User: The target is a Tox-REase-5 domain-containing protein from Sphingomonas: MPPWKQYNDTAPGAQPGYALALTLTLPDGSQQEVRFDGIEGDYVIDRKWSIVDSACGREQAFRQSAVLEQQRLFATWEVPSQQQKTRAVHFLKKLGIRNIKVRMVAP

The starting nanobody, numbered sequentially, is: QVQLQESGGGLVQAGGSLRLSCKASGIILDLYTTTWYRQAPGKERELVALIIGLNSTDTVDSVKGRFTISRDNVQNTVYLEMNNLKPEDTAVYYCNAKQASEGLNYWGQGTQVTVSS

Modelled complex:
């Protein structure tokens, strides 16, 4: 089992092969599913083994932030180290995302 | 004092329908994530459906298309509509209201659902 999958599968509320899906409604009325690894009460949880600033990663972050805004929810990105936390905080701040917090949770 | 009161359980034949209710007092469910869990004898409790945020809902694959969760904010009640019931749906169903940001977590007493073949 890859380390990132083991880490993601142990998120709060996670089940193997199951992901929480929230529905994002786009301005044209179409809908996209946005997936998270788990849930802790009124927070959604996504686990990030590593943070890489890429186009794919930025798009995912924007879709997560948009659905959270629509639902008036917050998310926590759980990362395995202080290094990844620093990267994640910088990444989210650079993108202007304020409804996703970062927390270190060691594997 | 906070109370979650489940109702609507009972005995039903396979293929039948039930609607469970979770009525809250002392809290406003609109501010909580409300989850239906179930526990069959000898099995671990499992999540069935939840409602989170403004109107987001999710159900586990085993009941998808058969069970629907909803919230009525005027009645301060969350419902679980169960259609096409199967014997394997037999369990005690529990309502949970959780607001982790405030450290709040409440459970109902449960309601028995028994599906006969």
């Amino acid at each position: 089992m890859p380390p990132w999958k083991q880490y993601n599968d142990t998120a709060p509320g996670a089940q193997p092969g199951y992901a929480l899906a929230l529905t994002l409604t786009l301005p044209d009325g179409s809908q996209q599913e946005v997936r998270f690894d788990g849930i802790e009460g009124d927070y959604v949880i996504d686990r990030k083994w590593s943070i890489v600033d890429s186009a794919c990663g930025r798009e995912q972050a924007f879709r997560q932030s948009a659905v959270l805004e629509q639902q008036r929810l917050f998310a926590t990105w759980e990362v395995p180290s202080q290094q990844q936390k620093t990267r994640a905080v910088h990444f989210l701040k650079k993108l202007g995302i304020r409804n996703i917090k970062v927390r270190m949770v060691a594997p | 004092q906070v109370q979650l009161q489940e109702s609507g359980g009972g005995l039903v034949q396979a293929g039948g329908s039930l609607r469970l209710s979770c009525k809250a007092s002392g809290i406003i469910l609109d501010l909580y994530t409300t989850t239906w869990y179930r526990q069959a004898p000898g099995k671990e409790r499992e999540l069935v459906a939840l409602i989170i945020g403004l109107n987001s809902t999710d159900t586990v694959d085993s009941v998808k298309g058969r069970f629907t969760i909803s919230r009525d904010n005027v009645q301060n009640t969350v419902y679980l509509e169960m259609n096409n019931l199967k014997p394997e749906d037999t369990a005690v169903y529990y309502c949970n209201a959780k607001q982790a940001s405030e450290g709040l977590n409440y459970w109902g007493q449960g309601t028995q659902v028994t599906v006969s073949s």

Expert: Every structure and effect on binding here is a computed prediction rather than a measurement.

User: What happens to affinity when p.Asp58Phe and p.Ser101Asn enter the binder?

Expert: Predicted affinity falls. In the starting binder, CDR2 Asp58 hydrogen-bonds to target Tyr18, and CDR3 Ser101 to target Asp42. Phenylalanine cannot make that first bond, which may matter, but the candidate has no reliable pose. The start remains the incumbent.

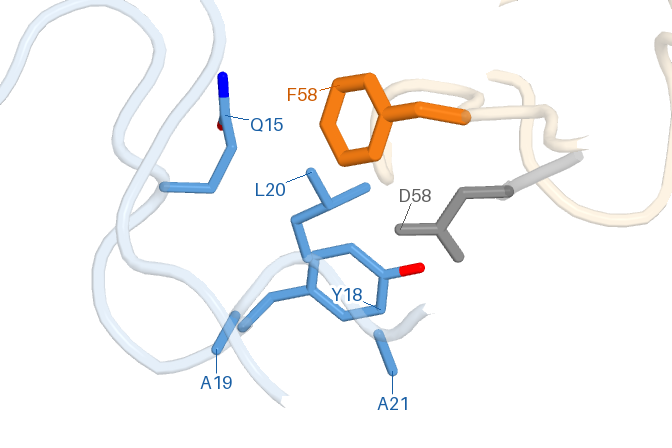
Binder p.Asp58Phe near target Tyr18 and Leu20, with the old side chain gray, the new orange and target residues blue. Only one of the repeated predictions is pictured each time, with dashes for its possible hydrogen bonds; the text follows the consensus of the predictions, so the two can differ.

User: True or false: p.Gly53Met with p.Asp58Glu would favor binding over the incumbent.

Expert: False; they are predicted to disfavor it strongly. Binder Gly53, in CDR2, grazes target Gln71 and Leu73. Methionine may crowd them, and the longer glutamate may misplace the bond to target Tyr18, though the new contacts are uncertain.

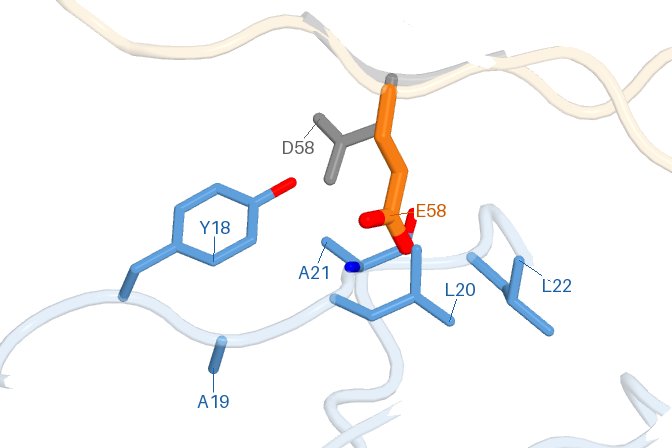
Binder p.Asp58Glu, overlaid on the earlier pose, near target Tyr18 and Leu20.

User: Does the binder bind better with p.Gly53Ala and p.Ser56Phe?

Expert: No, far worse in the prediction, with no dependable placement. Binder Ser56 hydrogen-bonds to Gln71 on a target helix. Phenylalanine removes its hydroxyl, and both replacements add bulk where space may be short.

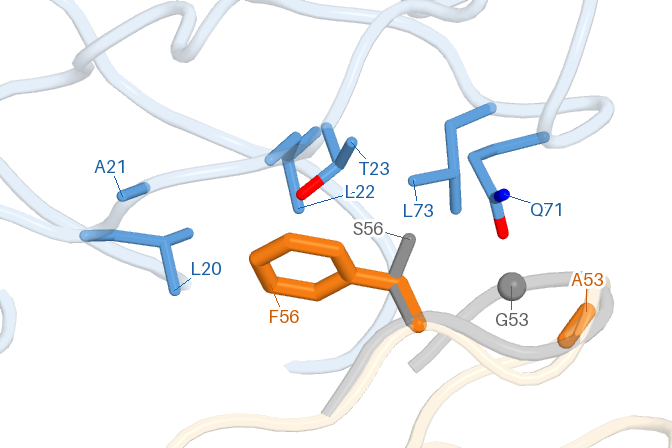
Binder p.Ser56Phe and p.Gly53Ala, overlaid on the earlier pose, near target Gln71 and Leu73.

User: Should a candidate with p.Ser56Asn, p.Lys98Arg and p.Ser101Phe bind worse than the incumbent?

Expert: Yes, it is expected to bind far worse. Binder Lys98, in CDR3, forms a salt bridge with target Glu40. Arginine keeps the charge, so disturbed serine bonds to target Gln71 and Asp42 are plausible causes, but no trustworthy pose settles this.

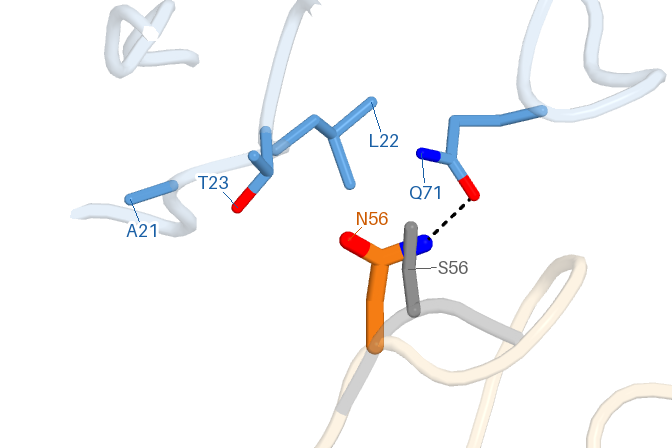
Binder p.Ser56Asn near target Thr23 and Gln71.

User: Do p.Asp58Asn, p.Lys98Arg and p.Gln99Arg render the binder less effective?

Expert: No, more effective by prediction, and this becomes the incumbent. Binder Asn58 keeps the bond to target Tyr18 and adds one to the backbone of target Ala21, plausibly because an amide can donate hydrogen bonds where aspartate cannot. Binder Arg98 retains the salt bridge, while Arg99, like the glutamine, only brushes target Asp42.

Binder Ser56 gains packing against target Leu22 and a bond to the target's Thr23 backbone. Target Gln71 loses its packing with that serine and its backbone-to-backbone bond with binder Leu54. No replacement earns sole credit.

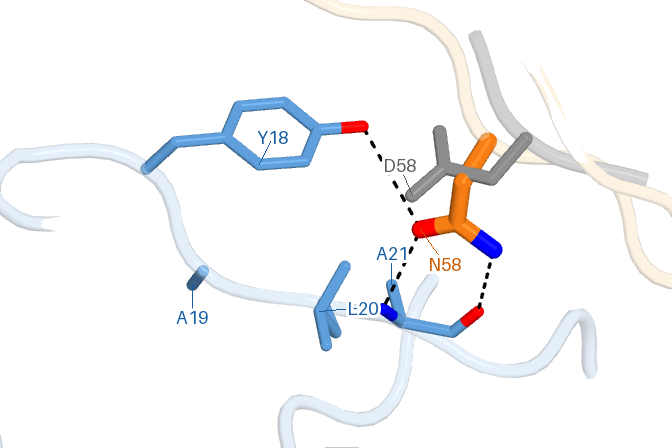
Binder p.Asp58Asn near target Tyr18 and Ala21.

User: How does affinity respond to p.Leu54Val, p.Asn58Glu and p.Ser101Arg?

Expert: Computed affinity falls sharply. Binder Val54 restores the backbone pairing with target Gln71, and binder Arg101 forms a salt bridge with target Asp42, but binder Glu58 loses the bond to target Tyr18. These mixed changes do not explain so large a drop.

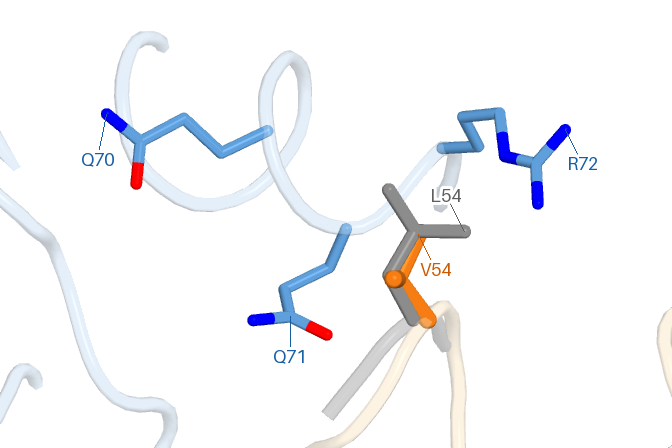
Binder p.Leu54Val near target Gln71 and Arg72.

User: True or false: p.Leu54Asp with p.Asn58Ser would favor binding.

Expert: False; modelled binding is much weaker, and the pose is unresolved. Binder Leu54 rests against target Gln71 and Arg72. Aspartate gives up that nonpolar surface, while serine may be too short to link target Tyr18 and Ala21.

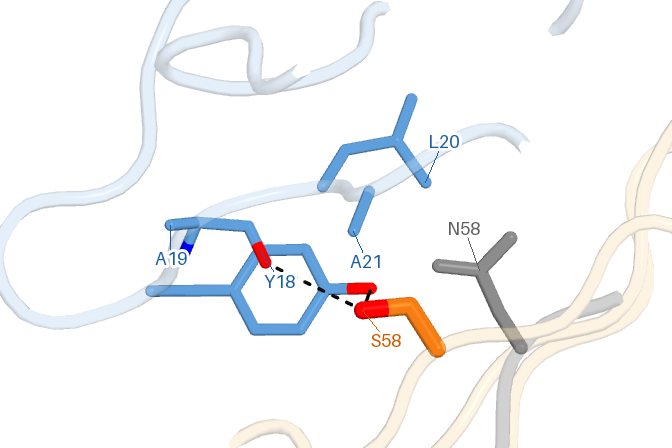
Binder p.Asn58Ser near target Tyr18 and Ala21.

User: Is binding better with p.Leu54His, p.Asn58Tyr and p.Arg98His?

Expert: No, it is predicted to be far worse. Mostly neutral histidine would probably forfeit binder Arg98's salt bridge to target Glu40, and rings may fit poorly at the two CDR2 positions. Without a credible pose, both ideas remain inferences.

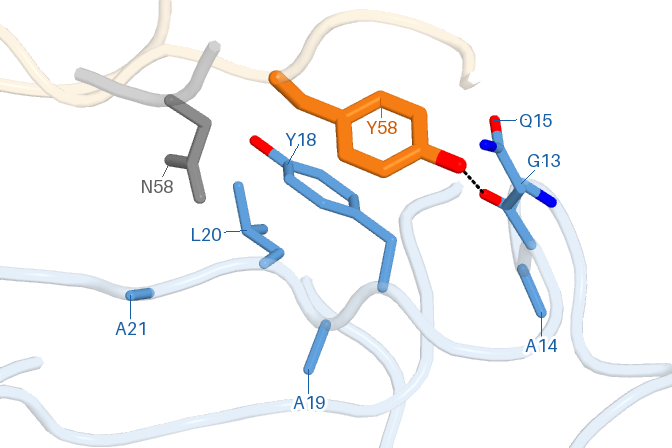
Binder p.Asn58Tyr near target Tyr18 and Leu20.

User: Should p.Thr33Phe with p.Ser56Gln bind worse than the incumbent?

Expert: Yes, far worse as modelled, with no settled placement. Binder Thr33, in CDR1, hydrogen-bonds to the backbone of target Gly41, while binder Ser56 links target Thr23 and Gln71. Both small hydroxyl residues give way to larger ones that may not fit.

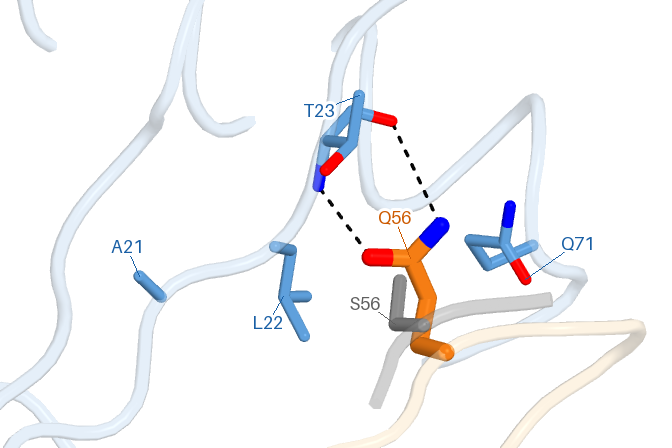
Binder p.Ser56Gln near target Thr23 and Gln71.

User: Do p.Gly53Val, p.Ala100Lys and p.Ser101Glu make the binder less effective?

Expert: Yes, far less effective in the prediction. Binder Ala100 and Ser101 hydrogen-bond to target Asp42 and lie against target Tyr43. The new arrangement is uncertain, but glutamate could repel that aspartate, and valine and lysine could crowd their sites.

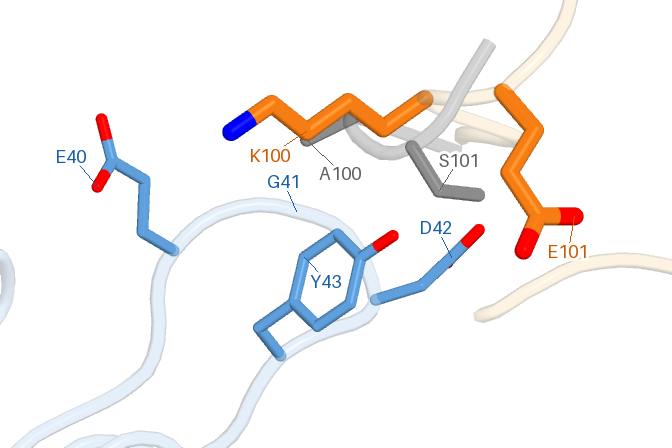
Binder p.Ala100Lys and p.Ser101Glu near target Asp42 and Tyr43.

User: What happens to affinity with p.Thr33Ile, p.Asn55Arg and p.Ala100Asp?

Expert: Predicted affinity falls steeply, and no reliable complex emerges. Isoleucine lacks the hydroxyl that engages target Gly41, arginine may disrupt binder Asn55's bonds to target Gln71, and aspartate would bring negative charge near target Glu40 and Asp42.

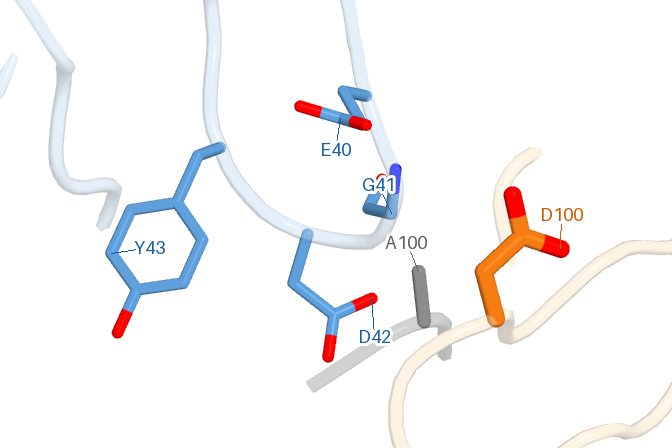
Binder p.Ala100Asp near target Glu40 and Asp42.

User: True or false: p.Thr33His with p.Gly53Gln would favor binding.

Expert: False; they are expected to disfavor it greatly. Both enlarge small binder residues, respectively beside target Gly41 and target Gln71 and Leu73. They may hold the surfaces apart, though the pose is too uncertain to tell.

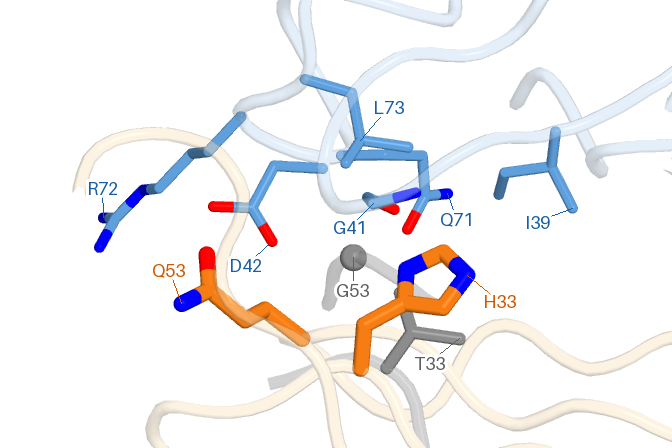
Binder p.Thr33His and p.Gly53Gln near target Gly41, Gln71 and Leu73.

User: Does the binder do better with p.Ser56Ile and p.Thr57Gly?

Expert: No, computed binding is far worse, with no clear pose. Isoleucine cannot reproduce the serine's hydroxyl bonding between target Thr23 and Gln71. Binder Thr57 makes no consistent target contact, but glycine there could loosen CDR2.

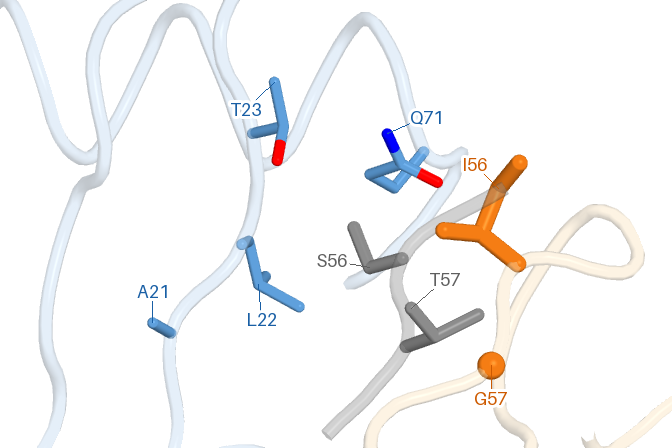
Binder p.Ser56Ile and p.Thr57Gly near target Thr23 and Gln71.

User: Should a candidate with p.Leu31Arg and p.Ala100Gly bind worse?

Expert: No, it is predicted to bind better and becomes the incumbent. Binder Gly100 keeps the backbone bond to target Asp42 but no longer rests on target Tyr43. In CDR1, binder Leu31 has no stable partner, whereas Arg31 approaches target Arg72, a like charge.

Neither change explains the gain, which may reflect a resettled interface. Binder Leu47 and Asn58 now pack against target Tyr18, and binder Ile52 against target Asp42. Meanwhile, binder Thr33, Leu50 and Arg98 lose packing with target Gly41, Ile39 and Glu40, respectively.

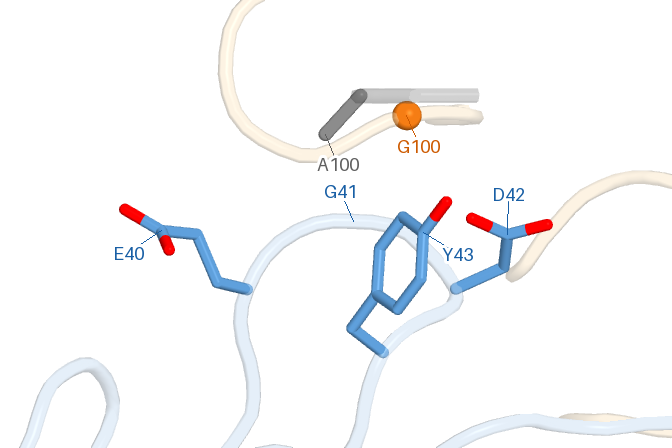
Binder p.Ala100Gly near target Asp42 and Tyr43.

User: Do p.Leu54Val and p.Ser101Phe render the binder less effective?

Expert: No, more effective as modelled, making this the incumbent. Binder Val54 keeps its packing and regains backbone pairing with target Gln71. Binder Ser101 by now only lies against target Glu40 and Tyr43; phenylalanine keeps both contacts and reaches target Arg103, so its broad ring may cover this patch better. The backbone of binder Glu102 also gains a bond to target Glu40. Both replacements appear in earlier losing candidates, suggesting that accompanying residues matter.

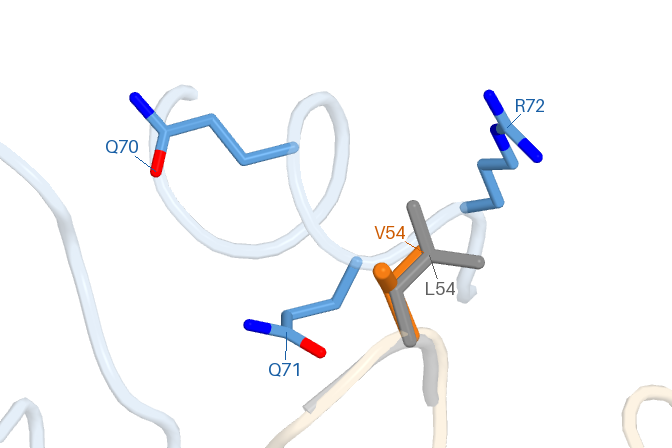
Binder p.Leu54Val near target Gln70, Gln71 and Arg72.

User: What happens to affinity with p.Gly100Ala and p.Phe101Ser?

Expert: Predicted affinity falls, so the incumbent stays. Binder Ser101 hydrogen-bonds to target Asp42 and binder Ala100 touches target Glu40, but the ring's contact with target Arg103 disappears. So do binder Ile52's packing with target Asp42 and binder Glu102's bond to target Glu40. This supports binder Gly100 and Phe101 as a pair.

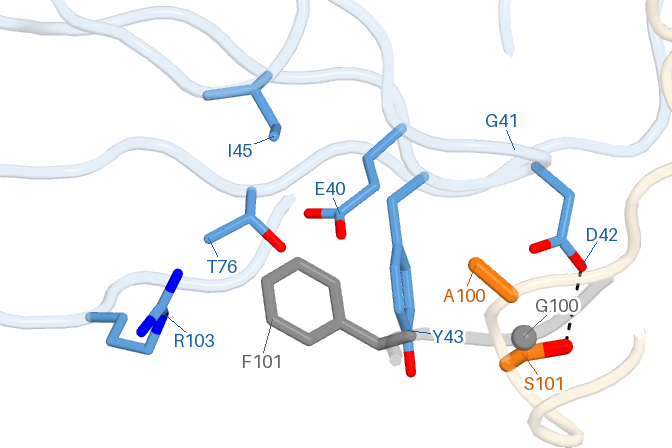
Binder p.Phe101Ser and p.Gly100Ala near target Glu40, Asp42, Tyr43 and Arg103.

User: Which design is best overall?

Expert: The incumbent carries p.Leu31Arg, p.Leu54Val, p.Asp58Asn, p.Lys98Arg, p.Gln99Arg, p.Ala100Gly and p.Ser101Phe. It is predicted to bind far better than the start, with a confidently modelled interface: QVQLQESGGGLVQAGGSLRLSCKASGIILDRYTTTWYRQAPGKERELVALIIGVNSTNTVDSVKGRFTISRDNVQNTVYLEMNNLKPEDTAVYYCNARRGFEGLNYWGQGTQVTVSS

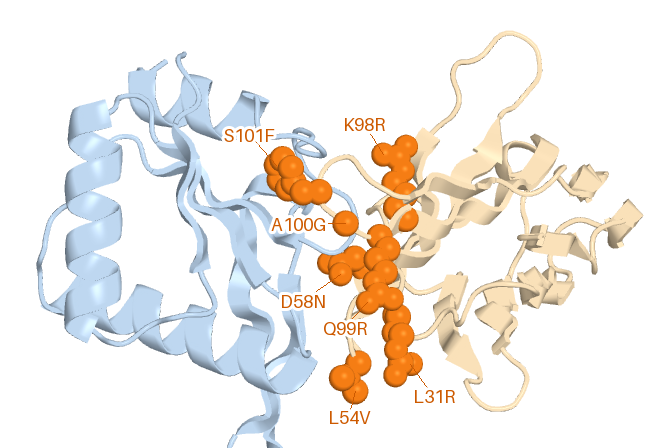
The final complex, with the target pale blue, the binder pale orange and side chains differing from the start as orange spheres.

User: What does this target want from a binder?

Expert: The predictions favor an interface led by CDR2. Nonpolar binder Ile52 covers target Ile39 and Leu73, while binder Val54, Asn55 and small, polar Ser56 hydrogen-bond to target Gln71. A neutral amide at binder position 58 engages the target's Ala21 backbone, and the binder's framework Leu47 and Val60 meet target Tyr18. Elsewhere, they favor binder Thr33's hydroxyl at target Gly41, and tiny Gly100 with aromatic Phe101 in CDR3 along target Glu40 to Tyr43.

They disfavor candidates with larger residues at binder positions 33, 53 or 56, rings or glutamate at 58, or acids at 100 or 101. Because replacements come in groups, each single-position preference remains an inference.